# Swapping side chains on a nanobody against a Rathayibacter protein

The target is a cytoplasmic protein from Rathayibacter, possibly a single domain of it. The site consists mostly of loops, with several strand residues and a lysine on a helix.

Target sequence: MDPDALEQLLTDLPGAEPGFPFGPGTRVWKVGGKVFALESELRGRACISVKALPENVVHLVAGVDGVDPGYHLNKTHWVTVDLARVDPGLAGELVQESHAIIVAKLPRRLRLSLDGTSSGSLSEDD

Starting nanobody: EVQLLESGGGEVQPGGSLRLSCAASGFSISNTIMSWYRQAPGKQREWVSTIYTEGDTKYAESVKGRFTISRDNAKNTLYLQMSSLRAEDTAVYYCAALLETPDPYNEGDYLLQMYWGQGTLVTVKP

Folding the sequences together gives this model.
Amino acid sequence: MDPDALEQLLTDLPGAEPGFPFGPGTRVWKVGGKVFALESELRGRACISVKALPENVVHLVAGVDGVDPGYHLNKTHWVTVDLARVDPGLAGELVQESHAIIVAKLPRRLRLSLDGTSSGSLSEDD
Amino acid sequence: EVQLLESGGGEVQPGGSLRLSCAASGFSISNTIMSWYRQAPGKQREWVSTIYTEGDTKYAESVKGRFTISRDNAKNTLYLQMSSLRAEDTAVYYCAALLETPDPYNEGDYLLQMYWGQGTLVTVKP
Repeated sequence: MDPDALEQLLTDLPGAEPGFPFGPGTRVWKVGGKVFALESELRGRACISVKALPENVVHLVAGVDGVDPGYHLNKTHWVTVDLARVDPGLAGELVQESHAIIVAKLPRRLRLSLDGTSSGSLSEDD
Repeated sequence: EVQLLESGGGEVQPGGSLRLSCAASGFSISNTIMSWYRQAPGKQREWVSTIYTEGDTKYAESVKGRFTISRDNAKNTLYLQMSSLRAEDTAVYYCAALLETPDPYNEGDYLLQMYWGQGTLVTVKP
């Protein structure tokens, strides 16, 4: 997947915010304070780790070259996508699905602020 | 239940060495991305070093060649070996972990977030 296309996709996701908690080599994406994607480089290969439903994790890992169990992450809930090997359309769908999974678990107030009728803040107390 | 407890800070002369430790409890460091950060007085917290689950390491340019991150999985402890210390290394050093813990609001789901220790002060005398 083209790096500029991936950046555009992630940036355009409602409420998506990037950070570098592990230094410049690993970018973590959050929505509503919760992680939905982690960009990294593994052995010189650009990868993105995303959350998926557990049954989809099993099917993706078994059936798609370039999709592996989540590197550094819970392997029941996360996959790691090799951005050079996986079809760009599929990689984009997996990123969007991870964002949707996390958004669906946010408090109702935050979910409604992301529905495009409001530019509401994603800030949380604490 | 998750706790990160740093130790090993103290006063040292320029050119000296210190080893910082971070005792982890409530999770296994062998399956966790771990980092060291530091914060000098009046400055923003800055990334120092990361160790990934497969053992790969990365360093900030300001410490490369002088600091070594390592871990002892049997003791569940992360280390930062600091050598050739300089006045600019004076800071509170923090251990950090990216952890997936049960989501208190969504039974059967997990929340991925950063956990921080309380810090240990390193002072390099002028």

All structures were generated by a model, and effects on binding were predicted from those interfaces, not measured. Positions are counted straight along each chain, without antibody numbering. Each step swapped nanobody residues in the working design, the best so far, and was compared with it.

## Step 1: N to W at position 106, Y to N at position 110

In the nanobody's CDR3 loop, N106 hydrogen-bonded to the backbone of target K105, and Y110 rested against target H77. The swaps were predicted to impair binding. W106 only grazed K105, while N110 kept a backbone bond to target K51 but left H77. The looser hold on K105 may have contributed.

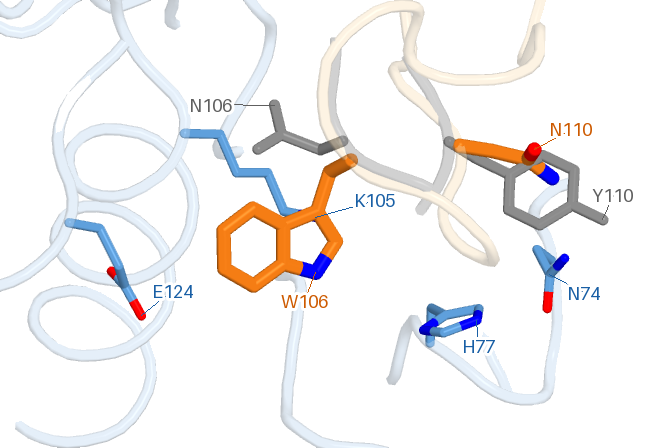
Y to N at position 110 and N to W at position 106 near target N74, H77 and K105, with old side chains gray, new ones orange and target residues blue. Dashes in these pictures mark polar contacts in a single prediction; the text follows the consensus of the predictions, so the two can differ.

## Step 2: N to D at position 106, M to V at position 114

N106 again started against target K105, while M114 touched target P21 and F22. This pair brought a predicted gain and was kept. V114 preserved those contacts, and both D106 and the nanobody's D103 formed salt bridges with K105. Charge pairing is a plausible reason, though neither swap was tested alone.

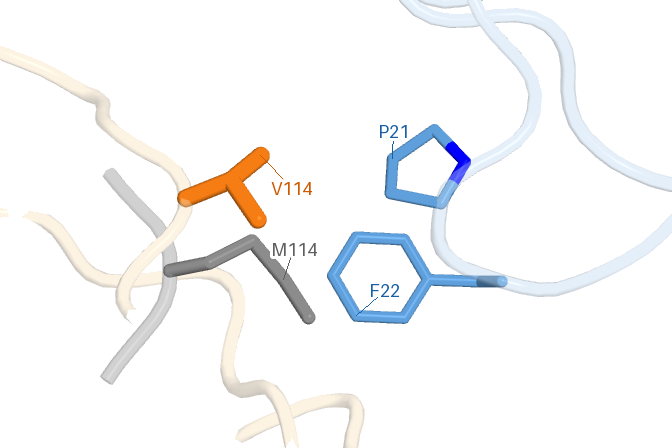
M to V at position 114, beside target P21 and F22.

## Step 3: E to D at position 100, Y to P at position 110

E100 hydrogen-bonded to target N74 and W78, and the backbone of Y110 to target K51. Predicted binding hardly moved, so the working design stood. The shorter D100 bonded only to N74, while P110 kept the K51 bond and leaned on target H77, perhaps compensating.

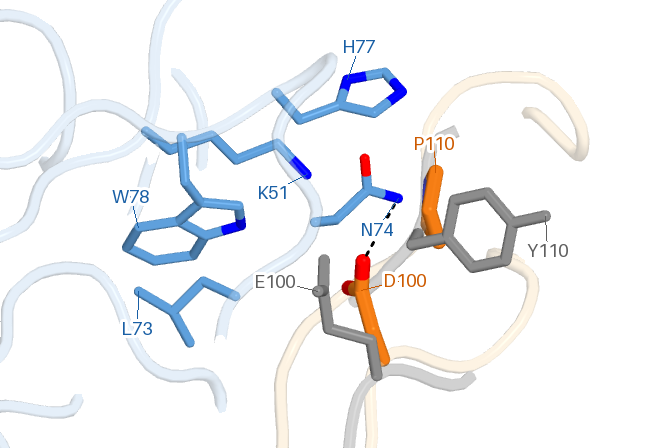
E to D at position 100 and Y to P at position 110, with target K51, N74, H77 and W78.

## Step 4: Y to F at position 52, E to L at position 54

In CDR2, Y52 brushed target F22 and T26, and E54 hydrogen-bonded to target Y71 and H72. The result was a predicted loss. F52 remained marginal, and L54 scarcely reached either ring. Leucine's side chain cannot hydrogen-bond, but the missing tyrosine hydroxyl could also have mattered.

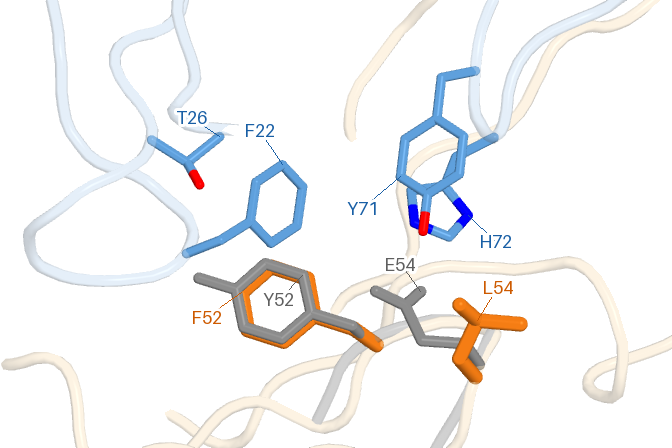
E to L at position 54 and Y to F at position 52, with target F22, T26, Y71 and H72.

## Step 5: I to M at position 33, T to S at position 53

I33 in CDR1 lay against target F22, while T53 touched and hydrogen-bonded to target H72. Together the swaps were predicted to improve binding, and both entered the working design. M33 and S53 touched the same partners without the hydrogen bond, so the contacts do not explain the gain.

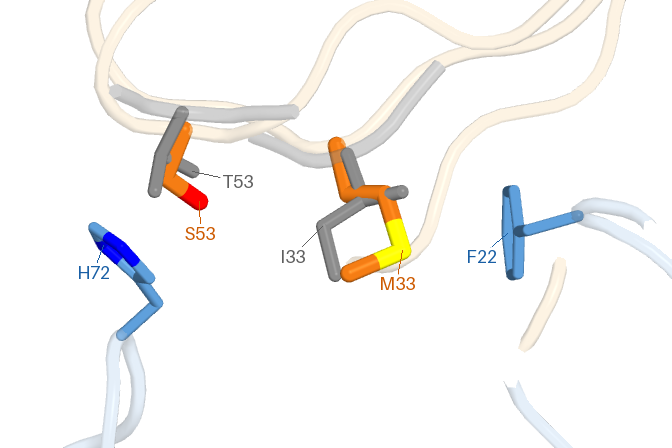
T to S at position 53 and I to M at position 33, beside target F22 and H72.

## Step 6: E to D at position 54, Q to E at position 113

E54 rested on target H72, and Q113 hydrogen-bonded to target K34. With predicted binding essentially unchanged, neither swap was kept. E113 made a salt bridge with K34, possibly offset by D54 slipping away from H72.

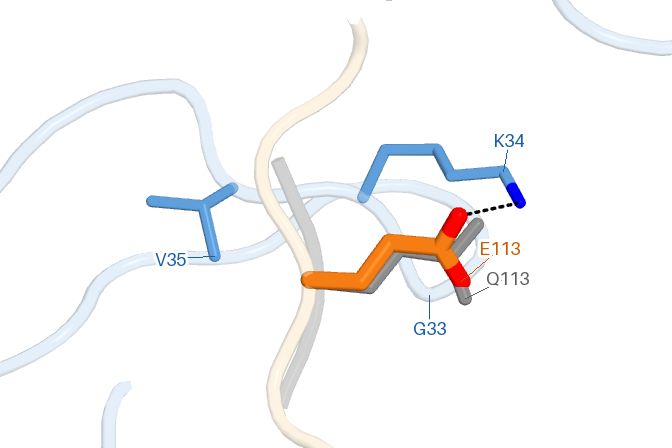
Q to E at position 113, next to target G33, K34 and V35.

## Step 7: E to N at position 54, Y to L at position 110

E54 sat against target H72, and Y110 bonded through its backbone to target K51. A predicted loss followed. N54 made only faint contact, while L110 kept the bond and added contact with target N74. These changes offer no clear cause.

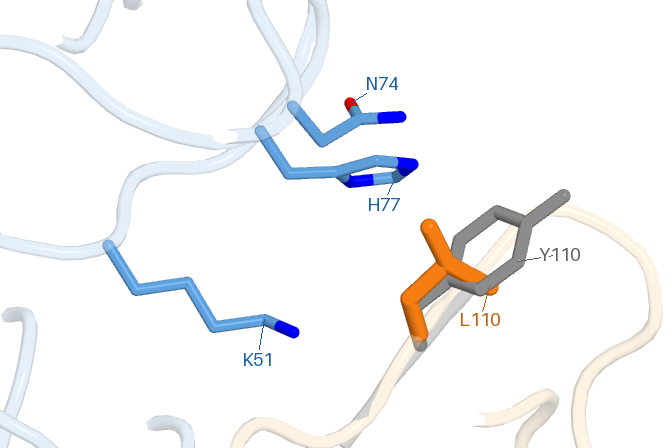
Y to L at position 110, with target K51, N74 and H77.

## Step 8: L to W at position 112, V to Y at position 114

L112 nestled among target V35, L73 and W78, pairing its backbone with that of V35. V114 touched target P21 and F22. The swaps were predicted to impair binding severely. The complex could no longer be modelled reliably, suggesting that one or both aromatic rings were too bulky.

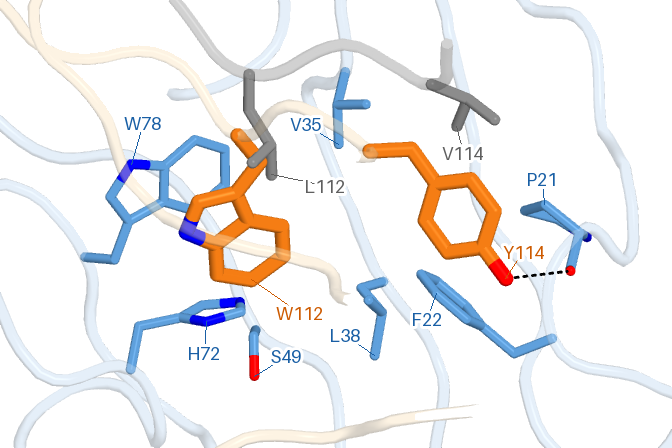
L to W at position 112 and V to Y at position 114, amid target P21, F22, V35 and W78.

## Step 9: N to G at position 31, L to V at position 99

Neither N31 nor L99 touched the target consistently. Swapping them gave a predicted gain, and both changes were carried forward. G31 and V99 made no lasting contact either. An effect on loop shape is possible, but the contacts give no answer.

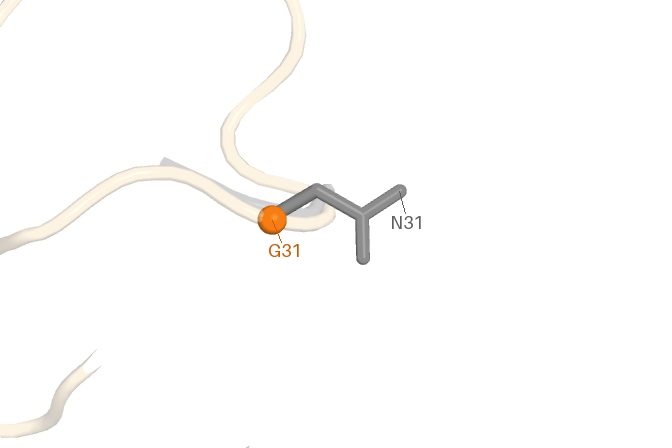
N to G at position 31, with no target residue near enough to draw.

## Step 10: S to I at position 35, A to N at position 97

S35 hydrogen-bonded to the backbone of target P21 and touched target F22, which A97 grazed. This combination was predicted to impair binding. I35 still met F22, but N97 had no stable partner, and nanobody T50 and L98 stopped packing against the ring. Replacing a small hydroxyl-bearing residue may have disturbed the fit.

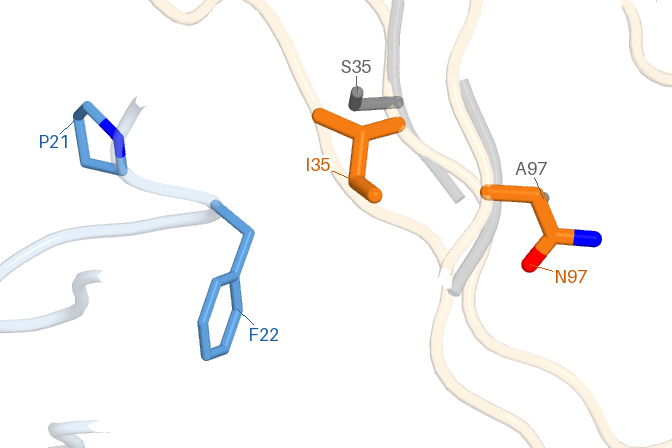
S to I at position 35 and A to N at position 97, by target P21 and F22.

## Step 11: T to F at position 50, A to Y at position 96

T50 touched target F22 and bonded to its backbone, while A96 lay at the fringe of target P21 and F22. The predicted loss was large. Both new rings contacted F22, but the hydrogen bond vanished, as did nanobody S35's contact with F22. Crowding seems a likely cause.

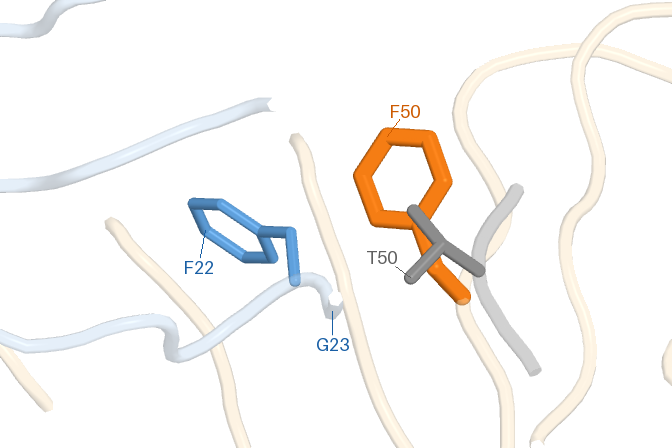
T to F at position 50, beside target F22 and G23.

## Step 12: S to M at position 35, Y to N at position 52

S35 held its bond to target P21, and Y52 skimmed target F22 and T26. The pair was predicted to impair binding sharply. M35 pressed against P21 and F22 without that bond, and N52 made no consistent contact. Nanobody V114 lost F22 and W116 lost P21, perhaps displaced by the longer methionine.

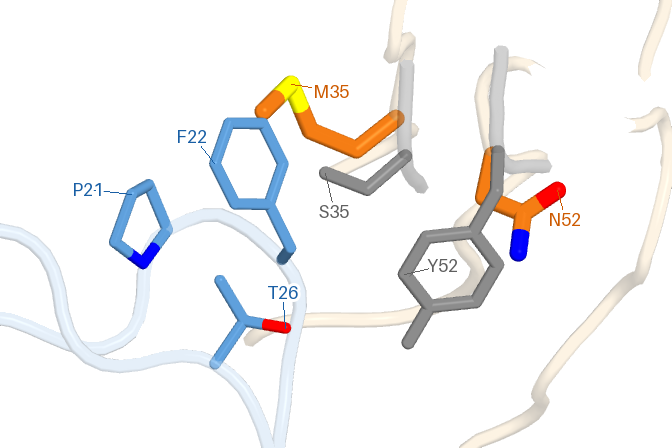
S to M at position 35 and Y to N at position 52, with target P21, F22 and T26.

## Step 13: L to N at position 98, D to S at position 109

L98 lay against target F22. D109 formed salt bridges with target K51 and K105 and hydrogen-bonded to target H77. A large predicted loss resulted, with no dependable bound arrangement. Removing hydrophobic contact and charge pairing together probably cost too much, though their shares cannot be separated.

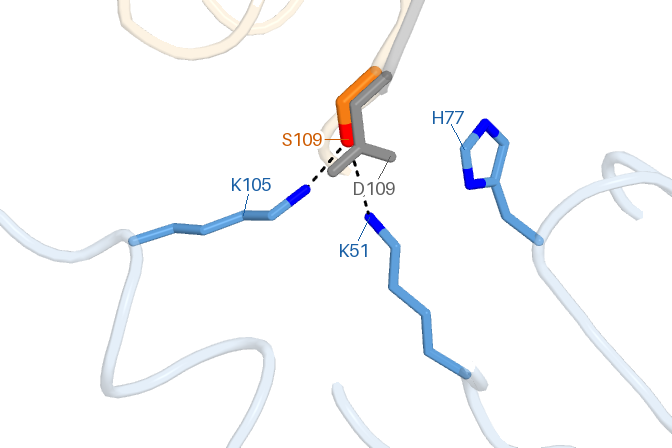
D to S at position 109, among target K51, H77 and K105.

## Step 14: E to F at position 54, G to H at position 108

E54 hydrogen-bonded to target Y71 and H72, and the backbone of G108 to target H77. The prediction stayed level, and the working design was retained. F54 lay on H72 and H108 kept the backbone bond, suggesting that the glutamate's hydrogen bonds were replaceable.

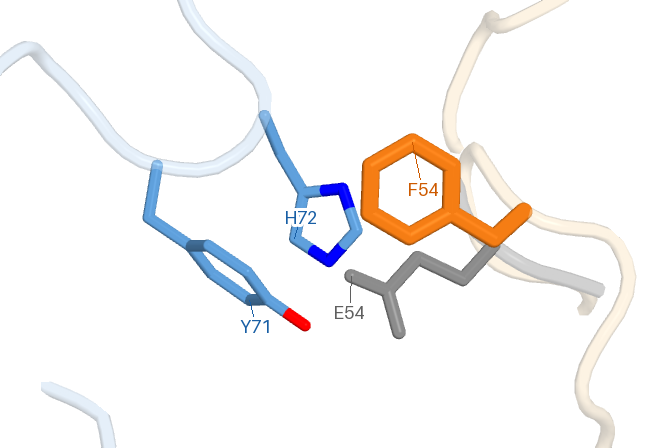
E to F at position 54, next to target Y71 and H72.

## Step 15: A to V at position 97, Y to V at position 110

A97 just reached target F22, and Y110 made its backbone bond to target K51. No appreciable change in binding was predicted, so neither valine was adopted. V97 stayed peripheral, while V110 kept the bond and touched target N74 and H77, apparently to little net effect.

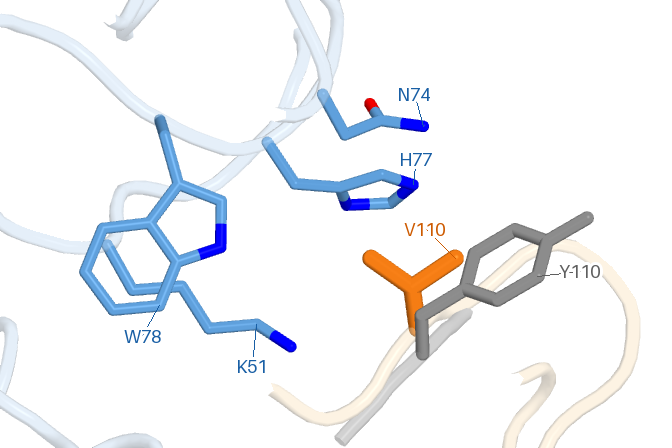
Y to V at position 110, with target K51, N74, H77 and W78.

## Step 16: M to K at position 34, Q to D at position 113

Nanobody M34 had only a glancing contact with target F22, and Q113 rested on target K34. These swaps produced a steep predicted loss. D113 paired with target K30 instead, and the new lysine hardly met F22. Position 34 usually points into a nanobody's core, so a buried charge may have been responsible.

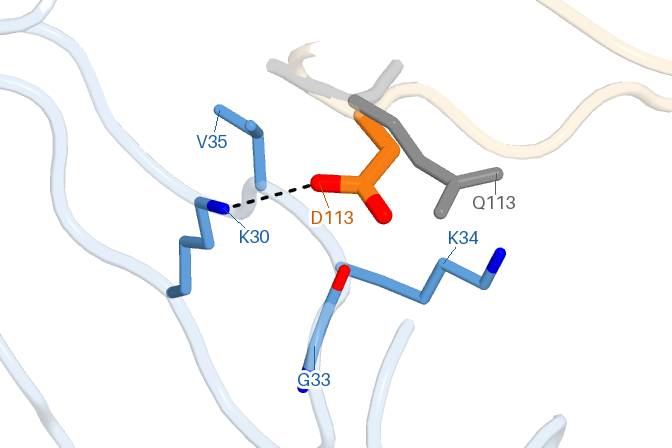
Q to D at position 113, near target K30, G33, K34 and V35.

## Step 17: S to V at position 35, G to Y at position 108

S35 bonded to the backbone of target P21, and G108 used its own backbone to bond to target H77. The swaps were predicted to impair binding. Y108 kept its bond, while the valine touched target F22 without bonding to P21, again hinting that serine suited this spot.

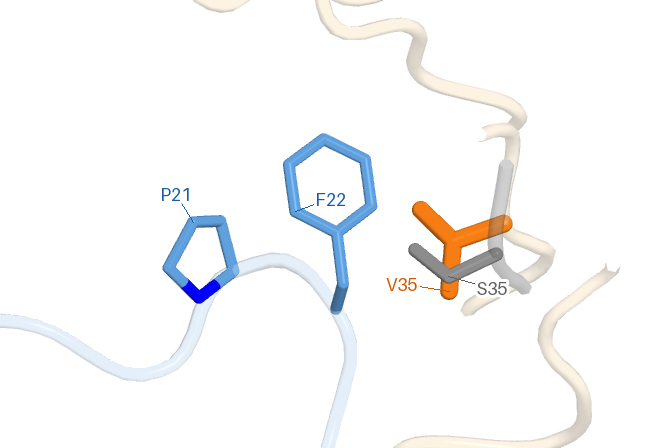
S to V at position 35, beside target P21 and F22.

## The resulting design

The best design was the one reached in step 9, a large predicted gain over the start. It carried G31, M33, S53, V99, D106 and V114, and its interface was modelled with confidence.

Final sequence: EVQLLESGGGEVQPGGSLRLSCAASGFSISGTMMSWYRQAPGKQREWVSTIYSEGDTKYAESVKGRFTISRDNAKNTLYLQMSSLRAEDTAVYYCAALVETPDPYDEGDYLLQVYWGQGTLVTVKP

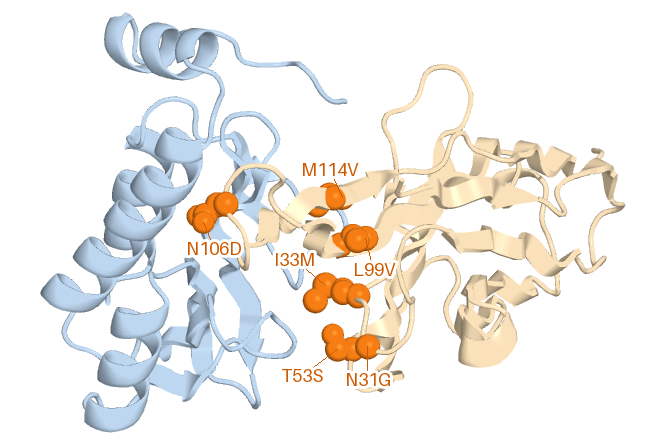
The whole final complex, with the target pale blue, the nanobody pale orange and side chains that differ from the start as orange spheres.

## What this target wants from a binder

The predictions favored a close fit around target P21 and F22. Nanobody M33, W47, L98, V114 and W116 supplied hydrophobic surface, while the hydroxyl-bearing S35, Y37 and T50 bonded to that loop's backbone. Every larger replacement for S35 came with a predicted loss, although always alongside another swap.

They also favored acidic side chains at nanobody positions 103, 106 and 109 facing target K105, with D109 reaching target K51 too. A leucine at position 112 fitted against target V35, L73 and W78. Nanobody positions 108 and 110 bonded through their backbones and tolerated some variety.

The paired swaps suggest avoiding added bulk at nanobody positions 35, 50, 96, 112 and 114, a polar residue at 98, loss of the acid at 109 and a charge at 34.